Interviewer: The target is an HPr family phosphocarrier protein from Spiroplasma: MNCIIYAVQIDDEKKIGLHARPIAKIAVAISKYKNIEVEVIKLPDNADITKPVKLTGNETKVKAKSVLNFLGLQAKNFSKIAFIITKMDEKEEDKKLEEVKTEIISLLKEEKLIK

The starting minibinder is: MRIFDLVTVTESELQGLSDRDVEELLARVVREARRLNLGPLGLIYVRYTPSDEENTVTYYWAN

A model of the two together, with the target as the first chain:
Amino acid sequence: MNCIIYAVQIDDEKKIGLHARPIAKIAVAISKYKNIEVEVIKLPDNADITKPVKLTGNETKVKAKSVLNFLGLQAKNFSKIAFIITKMDEKEEDKKLEEVKTEIISLLKEEKLIK
Amino acid sequence: MRIFDLVTVTESELQGLSDRDVEELLARVVREARRLNLGPLGLIYVRYTPSDEENTVTYYWAN
């Protein structure tokens, strides 16, 4: 398996949305993994994120390590986003994908952007 | 491929920044790219560099 997708709805306690500080933390966390790429897309407001994500191919996609481009998605409170976590090296263990996902979830919870 | 390092901070410094401080850091990164006359064909990324003494985070431009 070379890729997993983590979809989430932003539910910011402060009602701001996905702002500079949490985005910067995510970018640093992702930068620690040499052979993993993380991309972020903004999903339609009516997307059902309780089911596997269906991509149309028209989504704006950015690299999470590019903080300015990540901010440019303008993920506001209640926006639905998906993290696409990809192995860039066959030698990398599949469990690294889950580790990156878990770290992203922890950061979003720490920053009070999800429950 | 061209790479220019713009701003480097320690991980502990970054961890202590408020949201406003992070916004100001990113503004500084953009100003440095402009000062170096780096064009719109590149993007700004983050590099994490571990070290025995202190870990650093570098914002760099690459195309």

Designer: Every structure and binding outcome here is a prediction, with no measured affinity behind it.

Interviewer: The first candidate is L43→R + V57→F. The binder's loop residue L43 grazes target N69, and V57, on strand 3, rests against target V28. What happens?

Designer: The pair is predicted to be very harmful, leaving no reliable binding pose. Phenylalanine may crowd target V28, though the arginine could also be responsible.

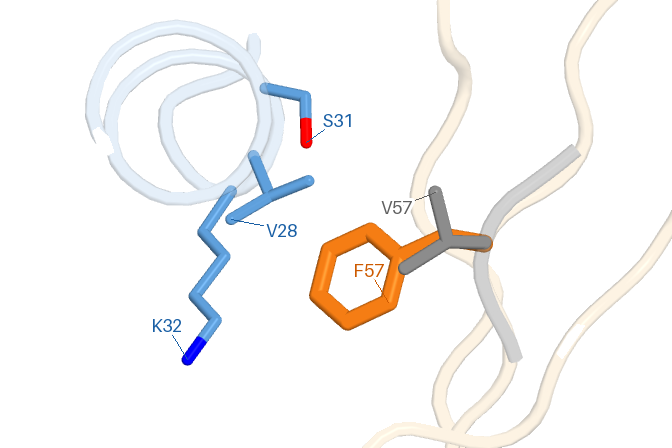
V57→F beside target V28, S31 and K32, with the old side chain gray, the new one orange and target residues blue. In every panel, a dashed line is a polar contact in that particular model; some don't hold up in repeat predictions, and the text doesn't count them.

Interviewer: What about D19→W + Y48→W? D19, on helix 2, hydrogen-bonds to target H19 and the R21 backbone. Y48, on strand 2, touches target S31 and K32.

Designer: These changes are predicted to diminish binding sharply, and no convincing complex forms. Tryptophan cannot accept hydrogen bonds as aspartate does, which may contribute.

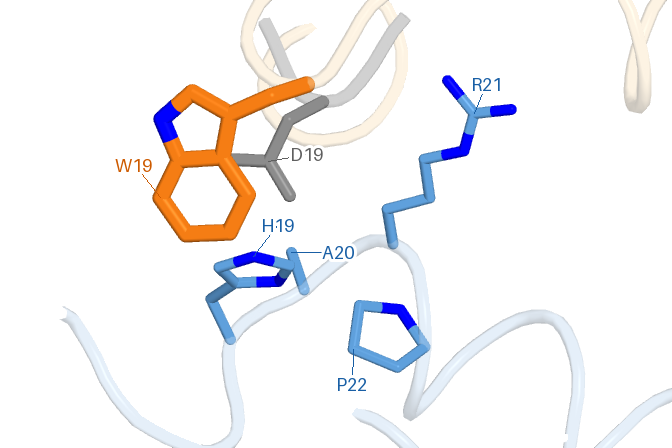
D19→W beside target H19, A20, R21 and P22.

Interviewer: And L26→Q + V46→S? L26, on helix 2, meets target V67 and L68. V46, on strand 2, touches target V28 and pairs its backbone with target K65.

Designer: That is predicted to be very harmful. The pose becomes uncertain, plausibly because polar side chains cover this greasy surface poorly.

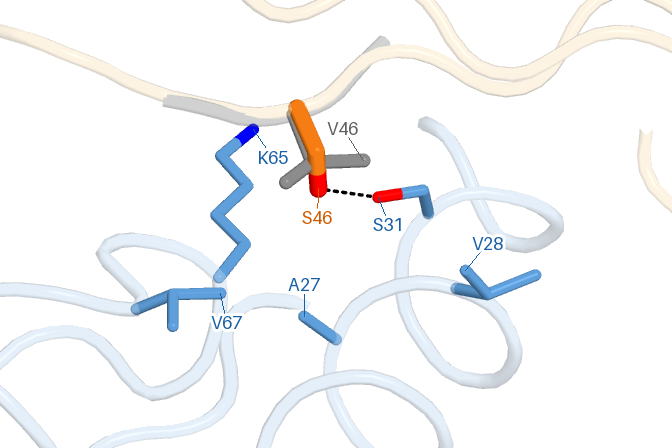
V46→S beside target A27, V28, S31, K65 and V67.

Interviewer: L26→R + L43→K replaces the leucine against target V67 and L68, and the one near target N69.

Designer: It is predicted to diminish binding greatly, with no dependable pose. Burying a charge at binder position 26 is a likely cost.

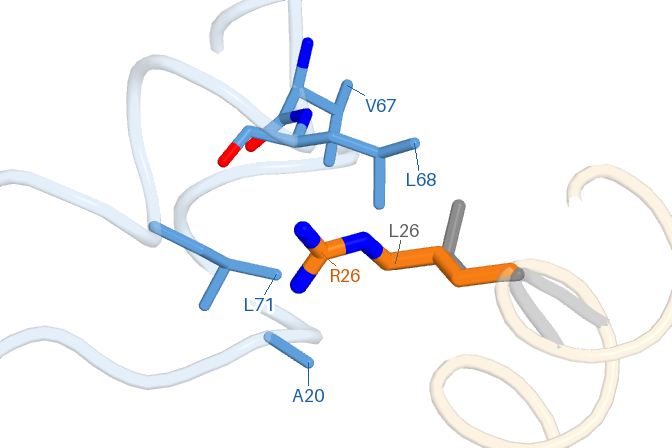
L26→R, overlaid on the baseline pose, with target A20, V67, L68 and L71.

Interviewer: How about V22→D + V46→D? V22, on helix 2, lies against target A20 and R21, and V46 against target V28.

Designer: Together they are predicted to be very harmful, and the binder cannot be placed reliably. The carboxylates would probably shed water with little compensation.

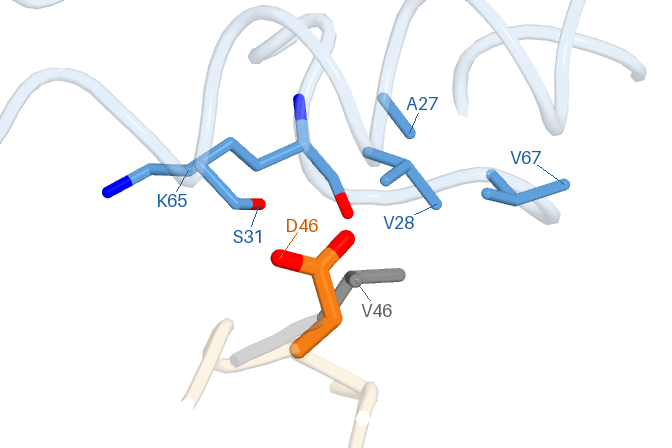
V46→D, overlaid on the baseline pose, with target A27, V28, S31, K65 and V67.

Interviewer: Next is G42→S + I44→V. Loop residue G42 has no stable contact. I44, on strand 2, touches target L68 and makes a backbone hydrogen bond to target S66.

Designer: This candidate is predicted to boost binding greatly and becomes the baseline. V44 keeps both contacts, S42 adds a backbone bond to target S66, and binder V46 gains packing against target A27 and K65. The strand may sit more snugly, through either change.

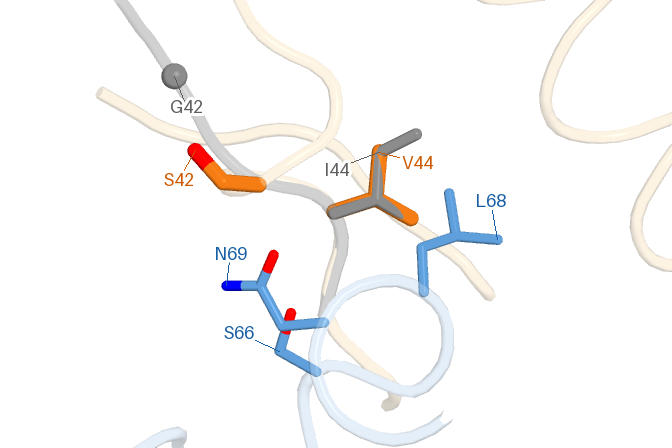
G42→S + I44→V beside target S66, L68 and N69.

Interviewer: Then Q15→E + S42→H? Q15, on helix 1, bonds through its backbone to target R21, as S42 does to target S66.

Designer: The combination is predicted to be very harmful. No trustworthy pose emerges, so contacts cannot say why.

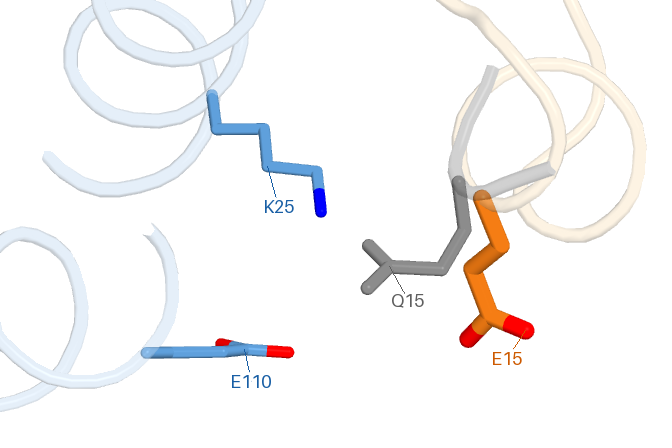
Q15→E, overlaid on the baseline pose, with target K25 and E110.

Interviewer: What of D19→T + V30→S, both on helix 2? D19 bonds to the target backbone at A20 and R21, and V30 touches target L68.

Designer: They are predicted to diminish binding. T19 lies against target H19 without those bonds, and S30 only brushes target L68, although binder L41 now reaches it. Either loss could matter.

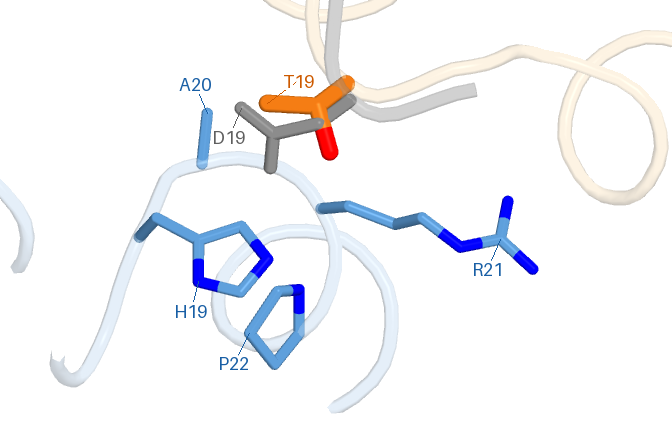
D19→T beside target H19, A20, R21 and P22.

Interviewer: S42→N + Y48→M alters the serine bonded to target S66 and the tyrosine against target K32.

Designer: That pairing is predicted to be very harmful. M48 still meets target K32, but N42 loses the backbone bond, and binder E11 loses its salt bridge to K32. Those missing polar links may explain it.

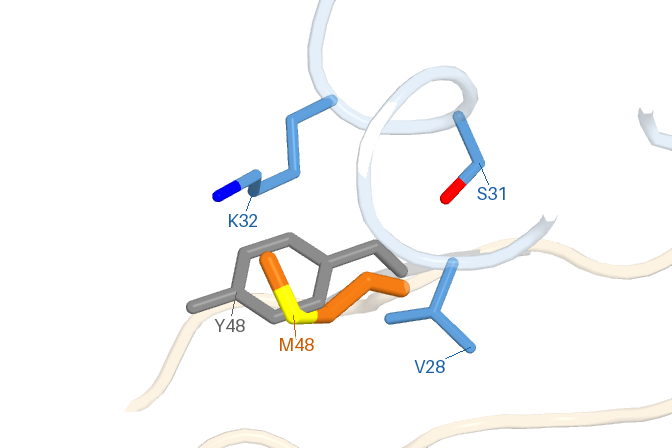
Y48→M beside target V28, S31 and K32.

Interviewer: And Q15→E + S42→M, where the old backbones bond to target R21 and S66?

Designer: This is predicted to be harmless, without a gain, so the baseline stays. E15 keeps its bond and forms salt bridges with target R21 and K25, perhaps offset by repulsion from target E110. The M42 backbone bonds to target S66 and N69. That casts suspicion on histidine in Q15→E + S42→H.

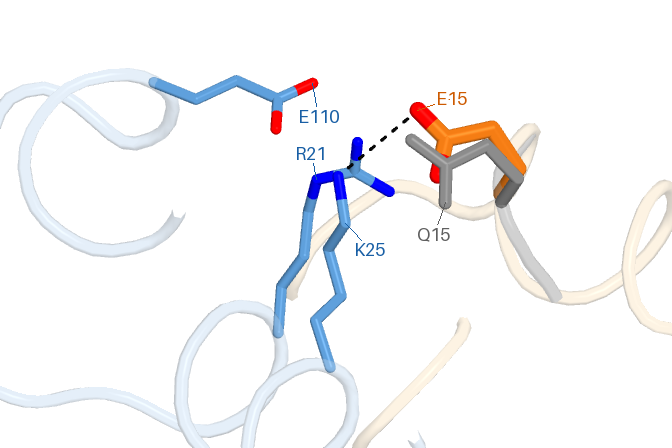
Q15→E beside target R21, K25 and E110.

Interviewer: Consider L14→F + L17→E. L14, on helix 1, hardly reaches target V28, while loop residue L17 makes a backbone bond to target R21.

Designer: The pair is predicted to be helpful and is carried forward. F14 settles against target A24 and V28. E17 loses its bond, but binder G16 gains one to target R21. Better coverage by the ring may outweigh packing lost at binder D19 and V46.

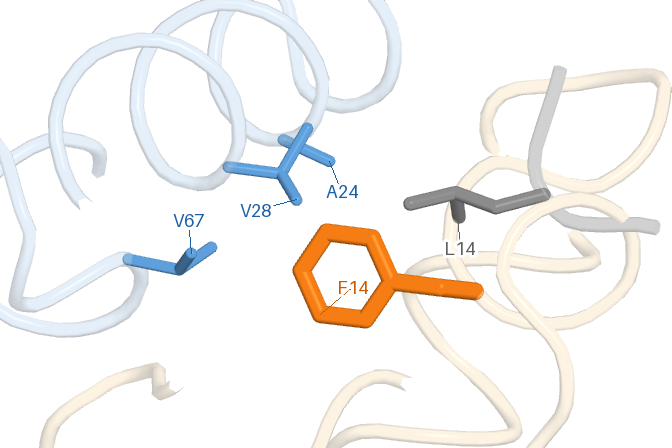
L14→F beside target A24, V28 and V67.

Interviewer: What about D19→A + Y45→E? D19 hydrogen-bonds to target H19, A20 and R21. Y45, on strand 2, lies against target K65 and S66.

Designer: They are predicted to diminish binding steeply. E45 gains a salt bridge with target K63, but A19 merely touches target R21, and binder Q15 and G16 lose their bonds to it. The lost hydrogen bonds probably dominate.

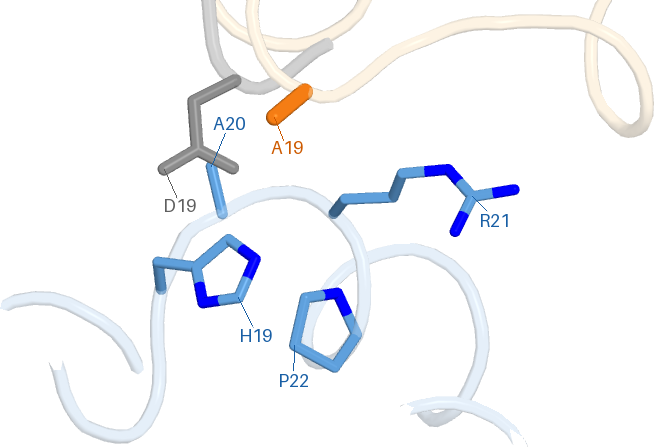
D19→A beside target H19, A20, R21 and P22.

Interviewer: And E11→W + Y48→N? E11, on helix 1, forms a salt bridge with target K32, and Y48 contacts target V28 and K32.

Designer: This candidate is predicted to be very harmful and has no clear pose. Removing both the charge partner and the ring beside target K32 may loosen that edge.

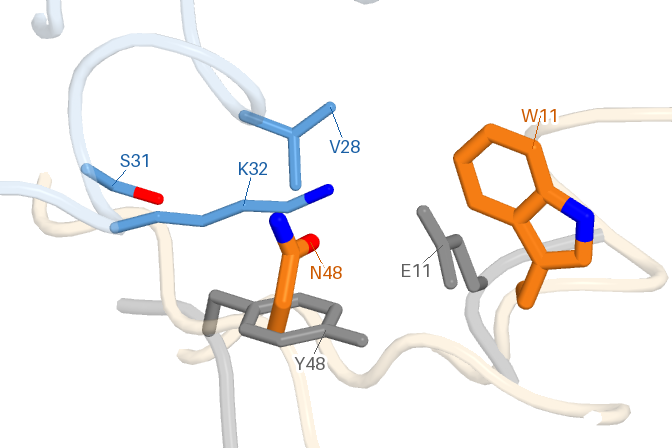
E11→W + Y48→N, overlaid on the baseline pose, with target V28, S31 and K32.

Interviewer: In Q15→W + D19→Q, the old glutamine contacts target R21 and K25, and the aspartate bonds to target H19, A20 and R21.

Designer: Those changes are predicted to diminish binding greatly. W15 adds contact with target V28, and Q19 keeps the bonds to the target backbone but loses the one to H19. Binder E11 also loses its salt bridge, so the extra packing seems insufficient compensation.

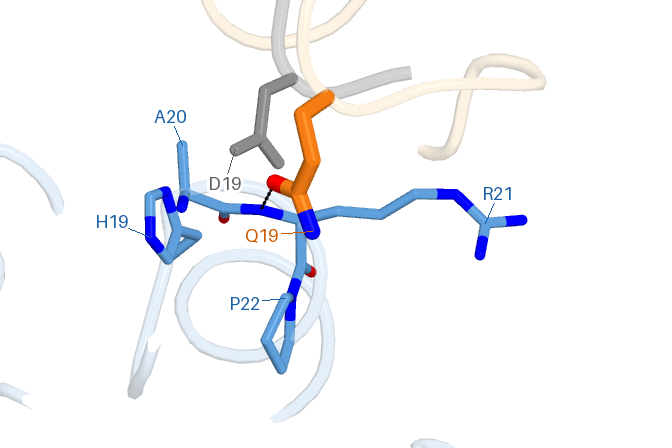
D19→Q beside target H19, A20, R21 and P22.

Interviewer: How does E17→M + L26→F fare? E17 skims target R21, and L26 touches target V67 and L68.

Designer: It is predicted to boost binding and becomes the baseline. F26 keeps those contacts and adds target A20, A24 and L71, plausibly filling the hydrophobic patch better. M17 regains the backbone bond to target R21 as binder Q15 and G16 lose theirs. Both changes may contribute.

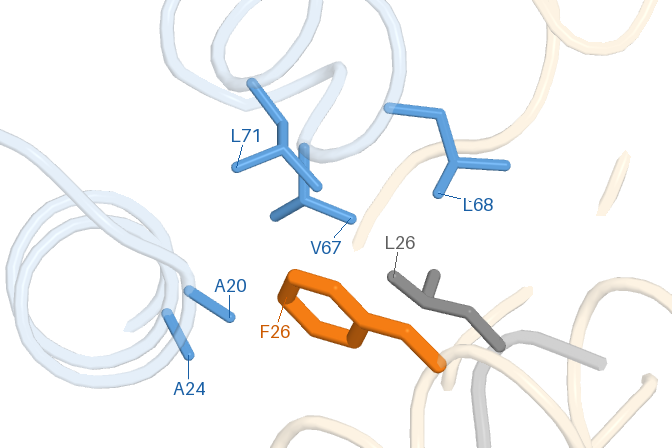
L26→F beside target A20, A24, V67, L68 and L71.

Interviewer: Then E24→R + V44→I? E24, on helix 2, has no lasting contact, and V44's backbone bonds to target S66.

Designer: These are predicted to be harmless but no better, and the baseline stands. R24 stays off the target, and I44 only grazes target K65 through L68. This hints that serine mattered more in G42→S + I44→V, though the background differs.

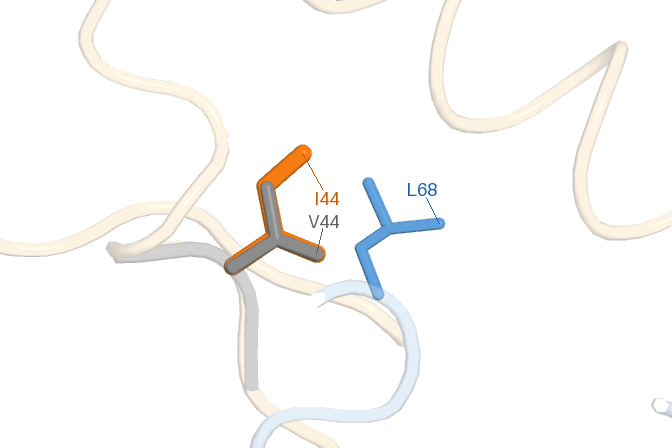
V44→I beside target L68.

Interviewer: And F14→W + L41→V? F14 covers target A24, K25 and V28, and loop residue L41 touches target L68.

Designer: The pair is predicted to be harmful. Both positions keep their partners and binder S42 gains a bond to target N69, but binder E11 loses its salt bridge. The larger ring might nudge helix 1.

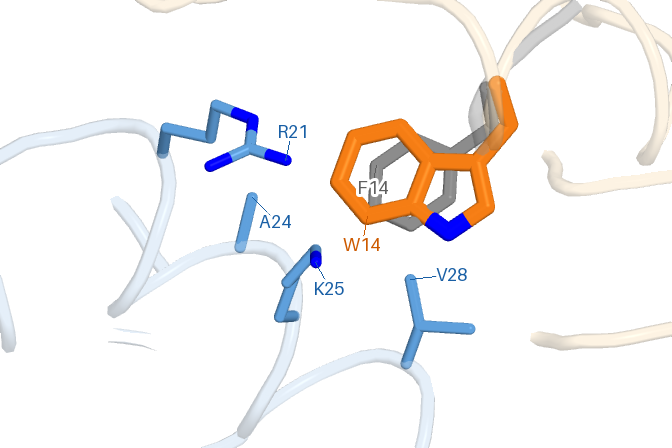
F14→W beside target R21, A24, K25 and V28.

Interviewer: Which design comes out best?

Designer: The one carrying L14→F + L17→M + L26→F + G42→S + I44→V, predicted to bind far better than the start: MRIFDLVTVTESEFQGMSDRDVEELFARVVREARRLNLGPLSLVYVRYTPSDEENTVTYYWAN

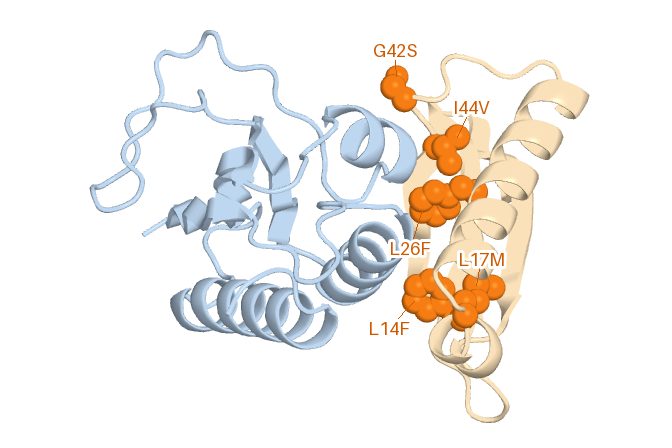
The final complex, with the target pale blue, the binder pale orange and side chains that differ from the start as orange spheres.

Interviewer: What does this target want from a binder?

Designer: Changes come in pairs, so individual roles are inferred. The predictions favor a hydrophobic center: phenylalanine at binder position 26 against target A20, A24, V67, L68 and L71, another at 14 over target A24 and V28, and valines at 22, 30, 46 and 57.

Around it, they favor binder D19 hydrogen-bonding near target H19, and binder E11 and Y48 flanking target K32. Backbone bonds tie binder positions 42, 44 and 46 to target S66 and K65, and position 17 to target R21. Serine or methionine appears acceptable at 42, and valine or isoleucine at 44.

They disfavor candidates that put polar or charged side chains in the center, replace binder D19 or Y48, place histidine or asparagine at 42, or add bulk while losing the salt bridge to target K32.